Student: The target is the GTPase Der from a Deltaproteobacteria bacterium, possibly just one domain: MSANNALRVTTGALNDLLAHATARVQPPSDKGKRLKIYYITQPSTRPPTFVCFVNKKELFHFSYQRYLENQIRESFGLSGTPVRIIARERGE

The starting antibody Fv is: VH: EVQLQQSGPELEKPGASVKISCMASGYTFTNSAINWVKQSNGKSLEWIGNIFPGFGDTRYNQKFKDKATLTVDKSSSTAYMQLKSLTSEDSAVYYCARDRAVNSSSDDGIYWGQGTSVTVSS VL: DIVMTQSPATLSVTPGDRVSLSCRASQSVLSYLHWYQQKSHESPRLLIKYASESVIPSRFSGSGSGSDFTLSINSVEPEDVGVYYCQNTGIGSVTFGSGTKLEIK

Computed backbone of the complex, before any changes:
């Protein structure tokens, strides 16, 4: 049974995770510009879906997205649950 | 250093609306969510919702979705909560509270305003 | 919503006592639990974050994970009078316990 598929977490917990995750593994940089993730929220479930608001979506490299997915799964007990991360910029 | 200064007490009649302010200082206003909490009878604490000033993103407790509206004014570093269609059940102390700053390893504190008393009398 | 149940409702103690306050969640909140102290006519004050992380070195310590949590006060002082709340801060909506009132005999 995938009760985890419906898990909702608070924005406070997500942004605490984000602070620890980005301190542990620095976000990537490309062409002199470093990825900044301003905050993260969870707009929906089934599956758990997270939105990261960023400075530039192009800097949100797939390997870093996978890192954040794994951090979310570990921190909220979502092992084996697909999670989805979407990057958005200001105004989107 | 971080301070949340709330507006003063409100006395209102049933059916009115009230707007409570929470002025933030000592940090970058757009870097932290502001939560709102209701305390009834000096004891019961209920989370109303939050707003992230950087993007205006809001989240509401389902119980308060039709009662409260959260807004910000970035130029004055002030968060607002409007309560509409007041009843005696809305009489309470209301707090604003800041989550930790995002994108900061050192600013991880949680801070509360002093509270705003709202009294709805018939 | 996750219901946070605190016990006892009121605890009357003598200065110097070691006391424990209980908080139980209706579903696991993992370690996403904060403890607050609220003195009369004051806003809540954060004591413990994430079940066991003390905000300021003090006589207060927190333990537990999942559904069962404890706030311990090593040696109660008269200034500790107040109401203590646990808060689910991470799972579902934010929810608070009903509080434990600590008073001095």

Where do they meet?

Tutor: Numbering each chain sequentially, the light chain meets the target's Arg8–Thr10 loop, Ala13 and Phe76. The heavy chain covers target Tyr38, Tyr39 and Phe53, and both reach target Asp16. All structures and outcomes here are computed predictions, not measurements.

Student: What's your estimate for the first trial, heavy-chain Phe55Pro with light-chain Tyr50Phe?

Tutor: It weakens binding greatly, by this estimate. Phe55 packs against target Tyr38, Tyr39, Phe53 and Arg90, while Tyr50 hydrogen-bonds to target Asp16. The variant has no reliable pose, and either the lost ring or the lost hydroxyl could be responsible.

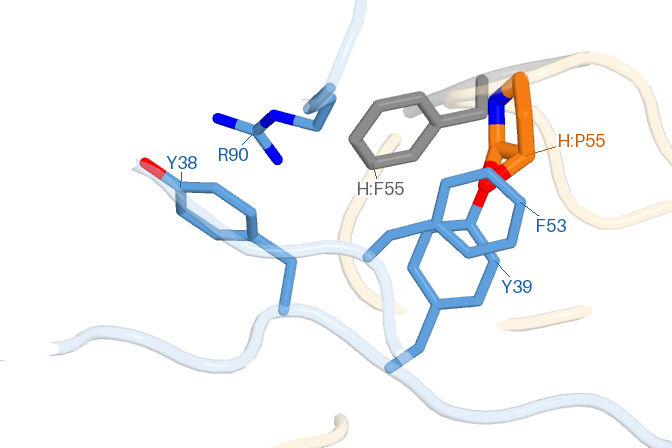
Heavy-chain Phe55Pro (old side chain gray, new orange) beside target Tyr38, Tyr39, Phe53 and Arg90 (blue). Here and below, any dashes link polar atoms that lie close in one sampled model; a bond that most other predictions lack is treated as absent in the text.

Student: Would you expect heavy-chain Asp99Ser to destabilise the complex?

Tutor: Yes, it's likely destabilised. Asp99 only grazes target Gly12, and serine makes no lasting contact. That explains little; perhaps aspartate helps shape CDR-H3.

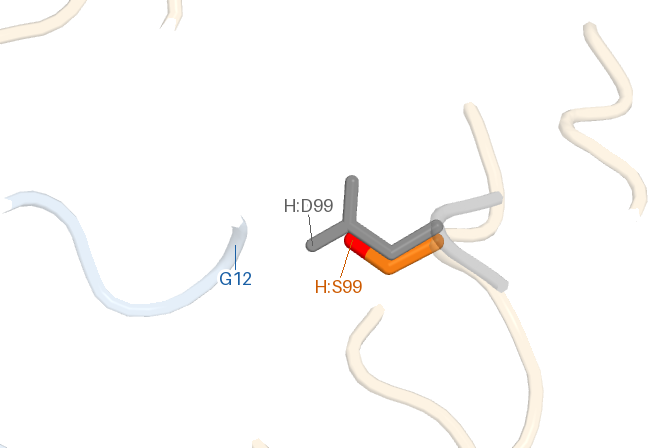
Heavy-chain Asp99Ser near target Gly12.

Student: Is binding preserved, improved or reduced following heavy-chain Val102His with light-chain Tyr50Asn?

Tutor: Preserved, in the prediction. Histidine keeps valine's contact with target Asn15, adds Tyr38 and Tyr39, and hydrogen-bonds to Tyr38's backbone. Asn50 loses the bond to target Asp16. Gain and loss may cancel, and neither mutation is kept.

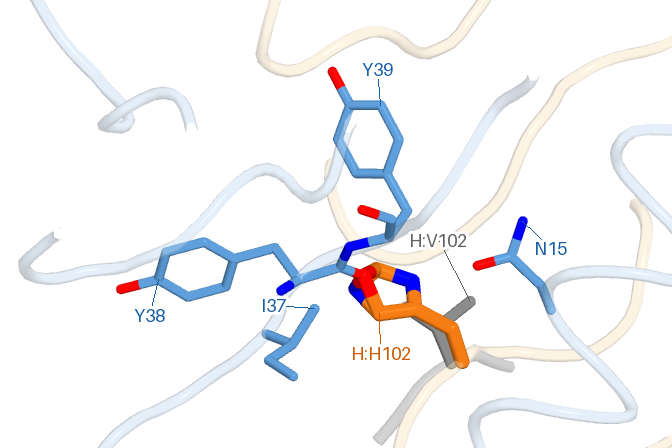
Heavy-chain Val102His with target Asn15, Ile37, Tyr38 and Tyr39.

Student: Is the light-chain Ile91Phe and Ser93Glu variant a stronger or weaker binder?

Tutor: Stronger, as modelled, so it becomes the working design. Isoleucine only brushes the target, whereas phenylalanine settles against its hydrophobic Leu7, Val9 and Phe76. Position 93 loses a faint contact with target Thr10. The ring looks the likelier cause, though this trial can't separate them.

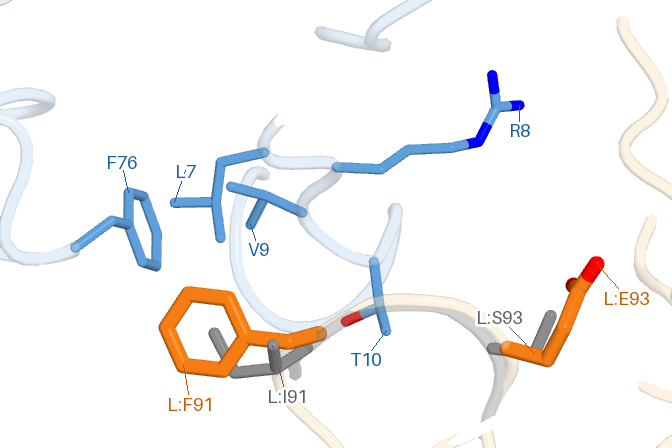
Light-chain Ile91Phe and Ser93Glu beside target Leu7 to Thr10 and Phe76.

Student: What's the outcome of heavy-chain Asp99Asn with light-chain Gly90His?

Tutor: A large predicted reduction, with no trustworthy pose. In the working design, Gly90 pairs backbone to backbone with target Thr10, where histidine may not fit. Replacing Asp99 could also contribute.

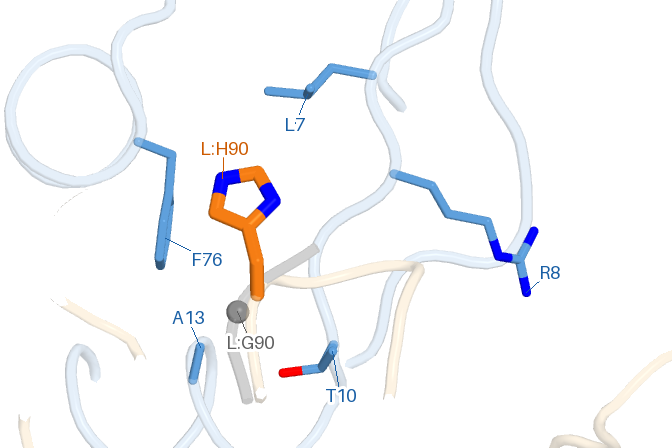
Light-chain Gly90His, laid onto the earlier pose, with target Leu7, Arg8, Thr10, Ala13 and Phe76.

Student: Do heavy-chain Asn31Asp and light-chain Glu93Pro make a better binder?

Tutor: Yes, by prediction, and both carry forward. Neither position holds a steady target contact before or after. Elsewhere, heavy-chain Gly54's backbone gains a hydrogen bond to target Arg90, and heavy-chain Arg59 switches from target Val9 to Thr41. Proline might stiffen CDR-L3, but the cause is unclear.

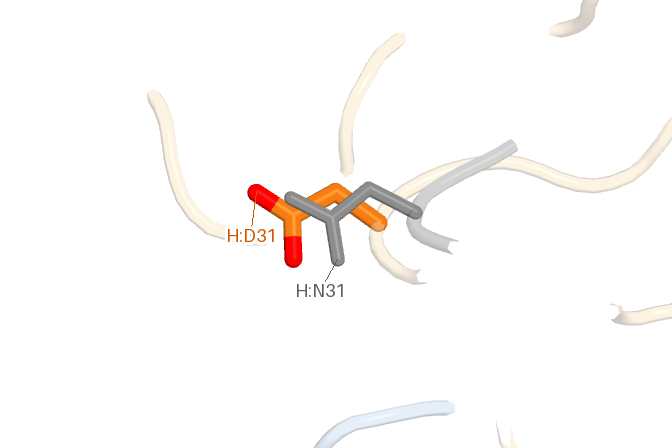
Heavy-chain Asn31Asp, with no target residue close enough to draw.

Student: Would you estimate that light-chain Phe91Pro with Gly92Arg strengthens, weakens or preserves binding?

Tutor: Weakens it sharply, by this estimate. Proline keeps target Leu7 but loses Val9 and Phe76. Arginine retains glycine's backbone bond to target Arg8 and adds contacts, but brings its positive charge close to Arg8's. Lost packing and repulsion may both matter.

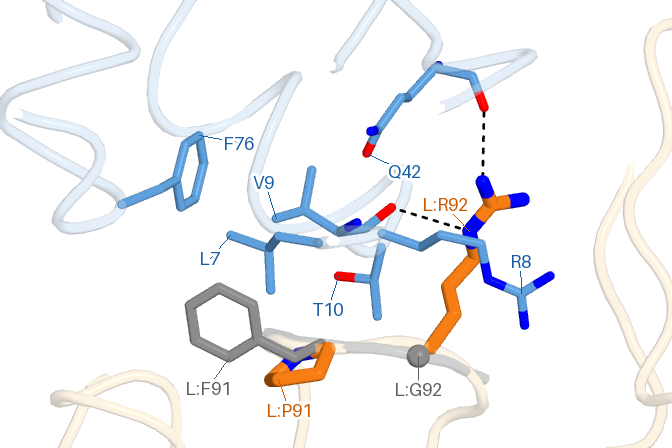
Light-chain Phe91Pro and Gly92Arg with target Leu7 to Thr10, Gln42 and Phe76.

Student: Would heavy-chain Phe52Leu with Asp99Met destabilise the complex?

Tutor: Yes, probably severely. Phe52 lies against target Tyr38 and Tyr39; leucine gives up Tyr38 while picking up Thr41 and Phe53. Met99 still only skims target Gly12, but neighbouring Arg100 and Val102 lose packing on target Asp16 and Asn15. Either mutation could be at fault.

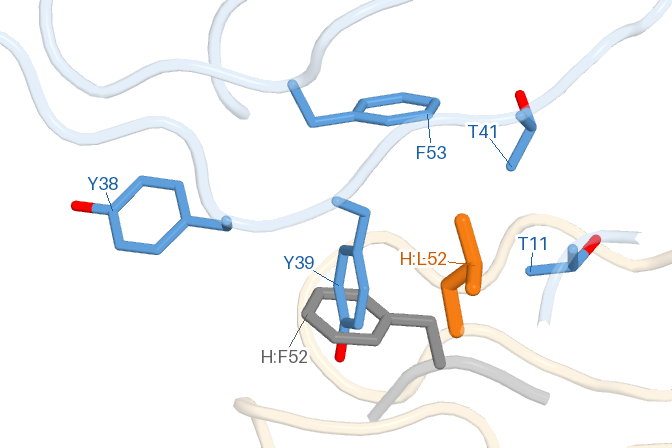
Heavy-chain Phe52Leu with target Thr11, Tyr38, Tyr39, Thr41 and Phe53.

Student: Is binding preserved, improved or reduced following light-chain Phe91Met with Gly92His?

Tutor: Reduced, the prediction says. Histidine keeps the backbone bond to target Arg8 and rests against that residue. Methionine holds target Leu7 but lets go of Val9 and Phe76, which may be the cost.

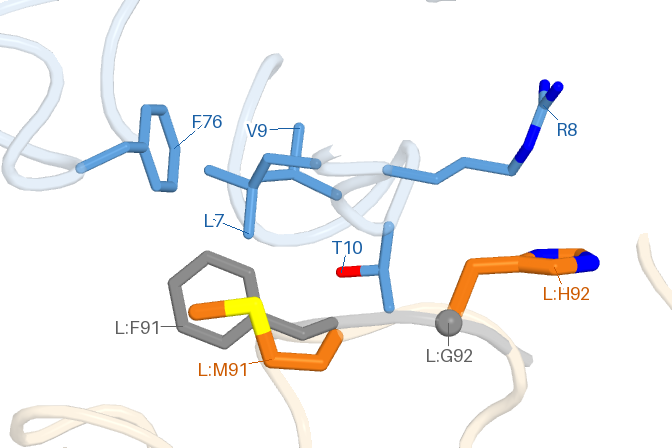
Light-chain Phe91Met and Gly92His beside target Leu7 to Thr10 and Phe76.

Student: Is light-chain Phe91Ile alone stronger or weaker than the working design?

Tutor: Weaker, as computed. Isoleucine also keeps only target Leu7. This reversal isolates position 91, supporting the idea that a broad ring is needed to reach Val9 and Phe76 too.

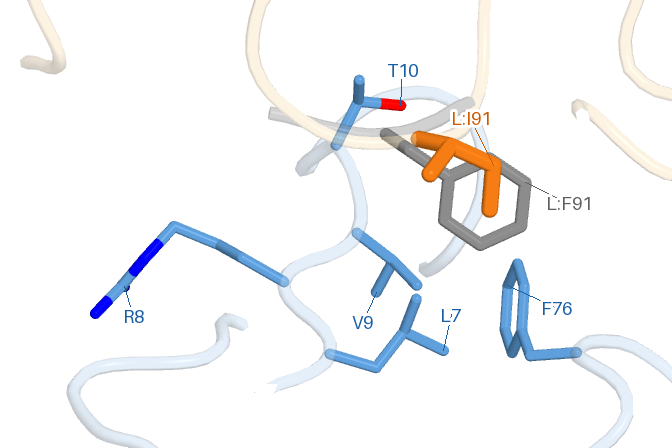
Light-chain Phe91Ile beside target Leu7 to Thr10 and Phe76.

Student: What's the binding outcome of heavy-chain Ser105Asp?

Tutor: No meaningful predicted shift. Serine has no stable contact, and aspartate touches target Ala23, whose methyl group offers a charge little. Serine stays.

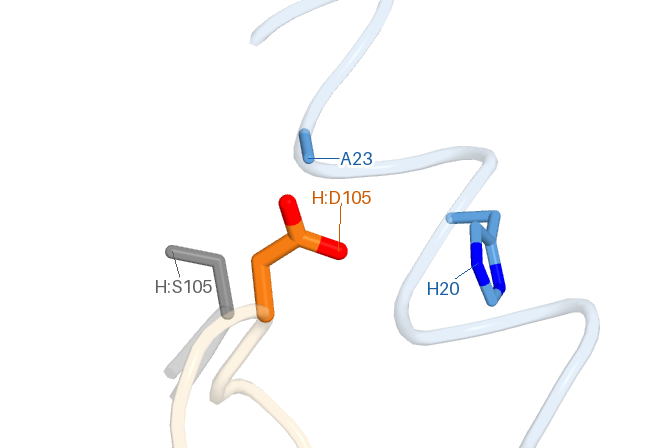
Heavy-chain Ser105Asp near target His20 and Ala23.

Student: Does light-chain Tyr32Ala make a better binder?

Tutor: No, a worse one is predicted. Tyrosine packs against target Ala13 and Phe76 and hydrogen-bonds to Ser75's backbone. Alanine loses all of this, presumably being too short.

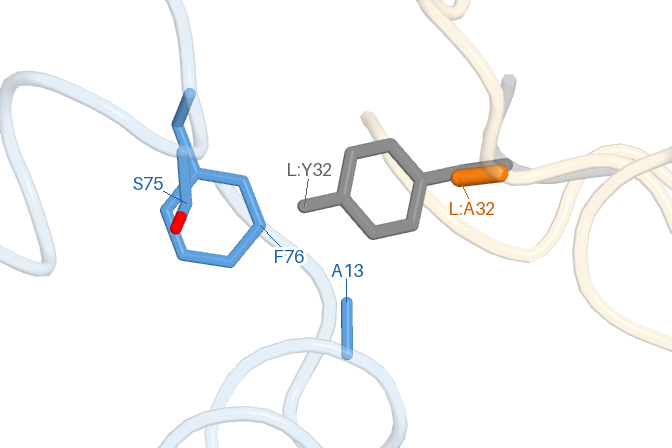
Light-chain Tyr32Ala with target Ala13, Ser75 and Phe76.

Student: What's your best estimate of how heavy-chain Phe52Trp affects binding?

Tutor: It strengthens it, by this estimate, and joins the working design. Tryptophan keeps target Tyr38 and Tyr39 and adds Phe53. Leucine also reached Phe53 but dropped Tyr38, so the larger ring's advantage may be covering all three together.

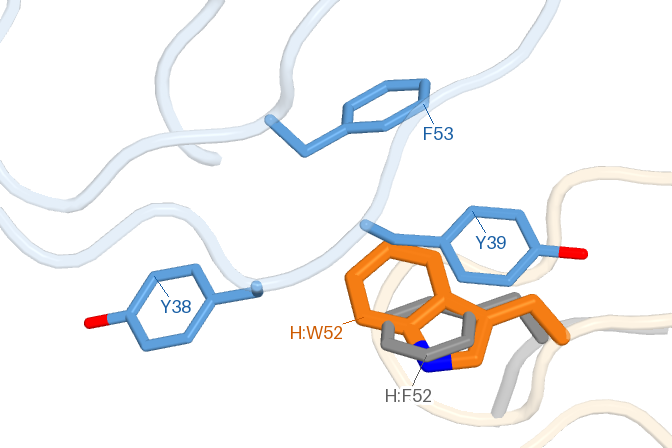
Heavy-chain Phe52Trp against target Tyr38, Tyr39 and Phe53.

Student: Would you expect heavy-chain Val102Tyr to destabilise the complex?

Tutor: Yes, it likely does. Valine now touches target Asn15 and Leu18; tyrosine trades Leu18 for Tyr39. Heavy-chain Asn50 also loses its bond to target Thr11, and Phe55 its packing on target Tyr38. The bulk may unsettle neighbours without supplying the backbone bond histidine made.

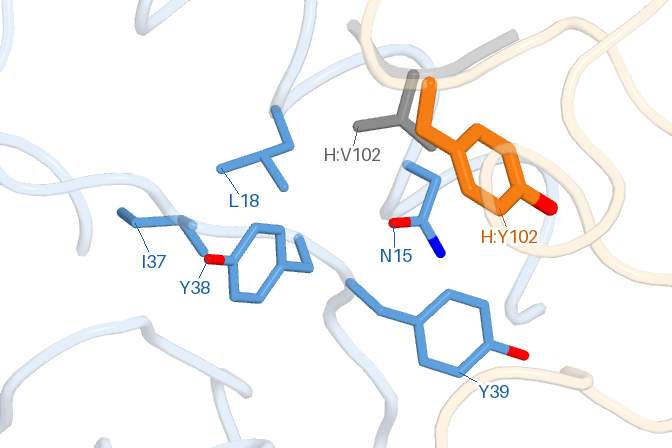
Heavy-chain Val102Tyr with target Asn15, Leu18, Ile37, Tyr38 and Tyr39.

Student: Is binding preserved, improved or reduced following light-chain Tyr32Ser with Gly92Asn?

Tutor: Greatly reduced, in the model. Serine loses target Ala13 and Ser75 and scarcely reaches Phe76. Asparagine keeps the backbone bond to target Arg8 and adds Thr10, while heavy-chain Trp52 slips off target Tyr38. Losing tyrosine plausibly hurts, as with alanine, but asparagine's share is unknown.

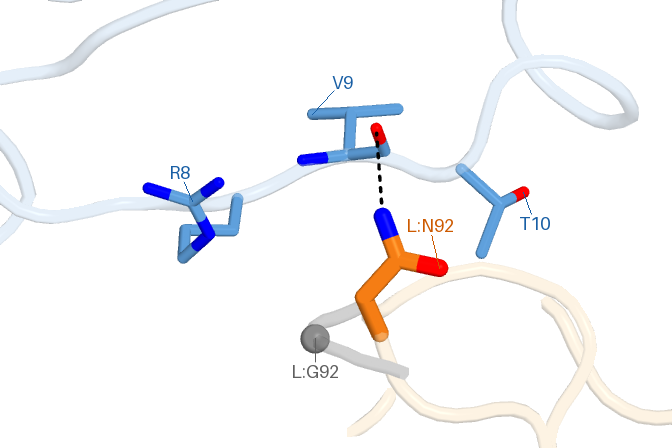
Light-chain Gly92Asn beside target Arg8, Val9 and Thr10.

Student: Which design comes out best overall?

Tutor: The one with heavy-chain Asn31Asp and Phe52Trp and light-chain Ile91Phe and Ser93Pro. It is predicted to bind far better than the start, with a confidently modelled interface: VH: EVQLQQSGPELEKPGASVKISCMASGYTFTDSAINWVKQSNGKSLEWIGNIWPGFGDTRYNQKFKDKATLTVDKSSSTAYMQLKSLTSEDSAVYYCARDRAVNSSSDDGIYWGQGTSVTVSS VL: DIVMTQSPATLSVTPGDRVSLSCRASQSVLSYLHWYQQKSHESPRLLIKYASESVIPSRFSGSGSGSDFTLSINSVEPEDVGVYYCQNTGFGPVTFGSGTKLEIK

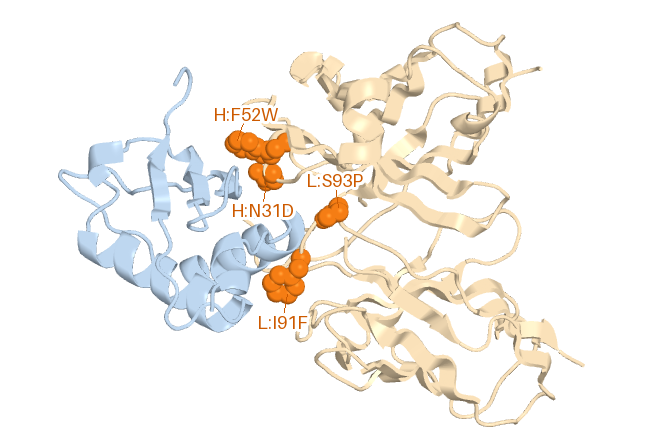
The final complex, target pale blue and binder pale orange, with side chains that differ from the start as orange spheres.

Student: So what does this target want from a binder?

Tutor: The predictions favor aromatic side chains on two patches. Light-chain Phe91 covers target Leu7, Val9 and Phe76, with light-chain Tyr32 adjoining at Ala13, Ser75 and Phe76. Heavy-chain Trp52 and Phe55 share target Tyr38, Tyr39 and Phe53.

Polar contacts complete the modelled interface. Target Asp16 takes a salt bridge from heavy-chain Arg100 and a hydrogen bond from light-chain Tyr50, though neither is tested alone. Light-chain Gly90 and Gly92 pair with the backbone of target Thr10 and Arg8.

The predictions argue against shrinking light-chain Tyr32, removing light-chain Phe91's ring, replacing heavy-chain Asp99, or swapping heavy-chain Val102 for tyrosine. More tentatively, since those mutations come only in pairs, they favor keeping both glycines and avoiding added positive charge beside target Arg8.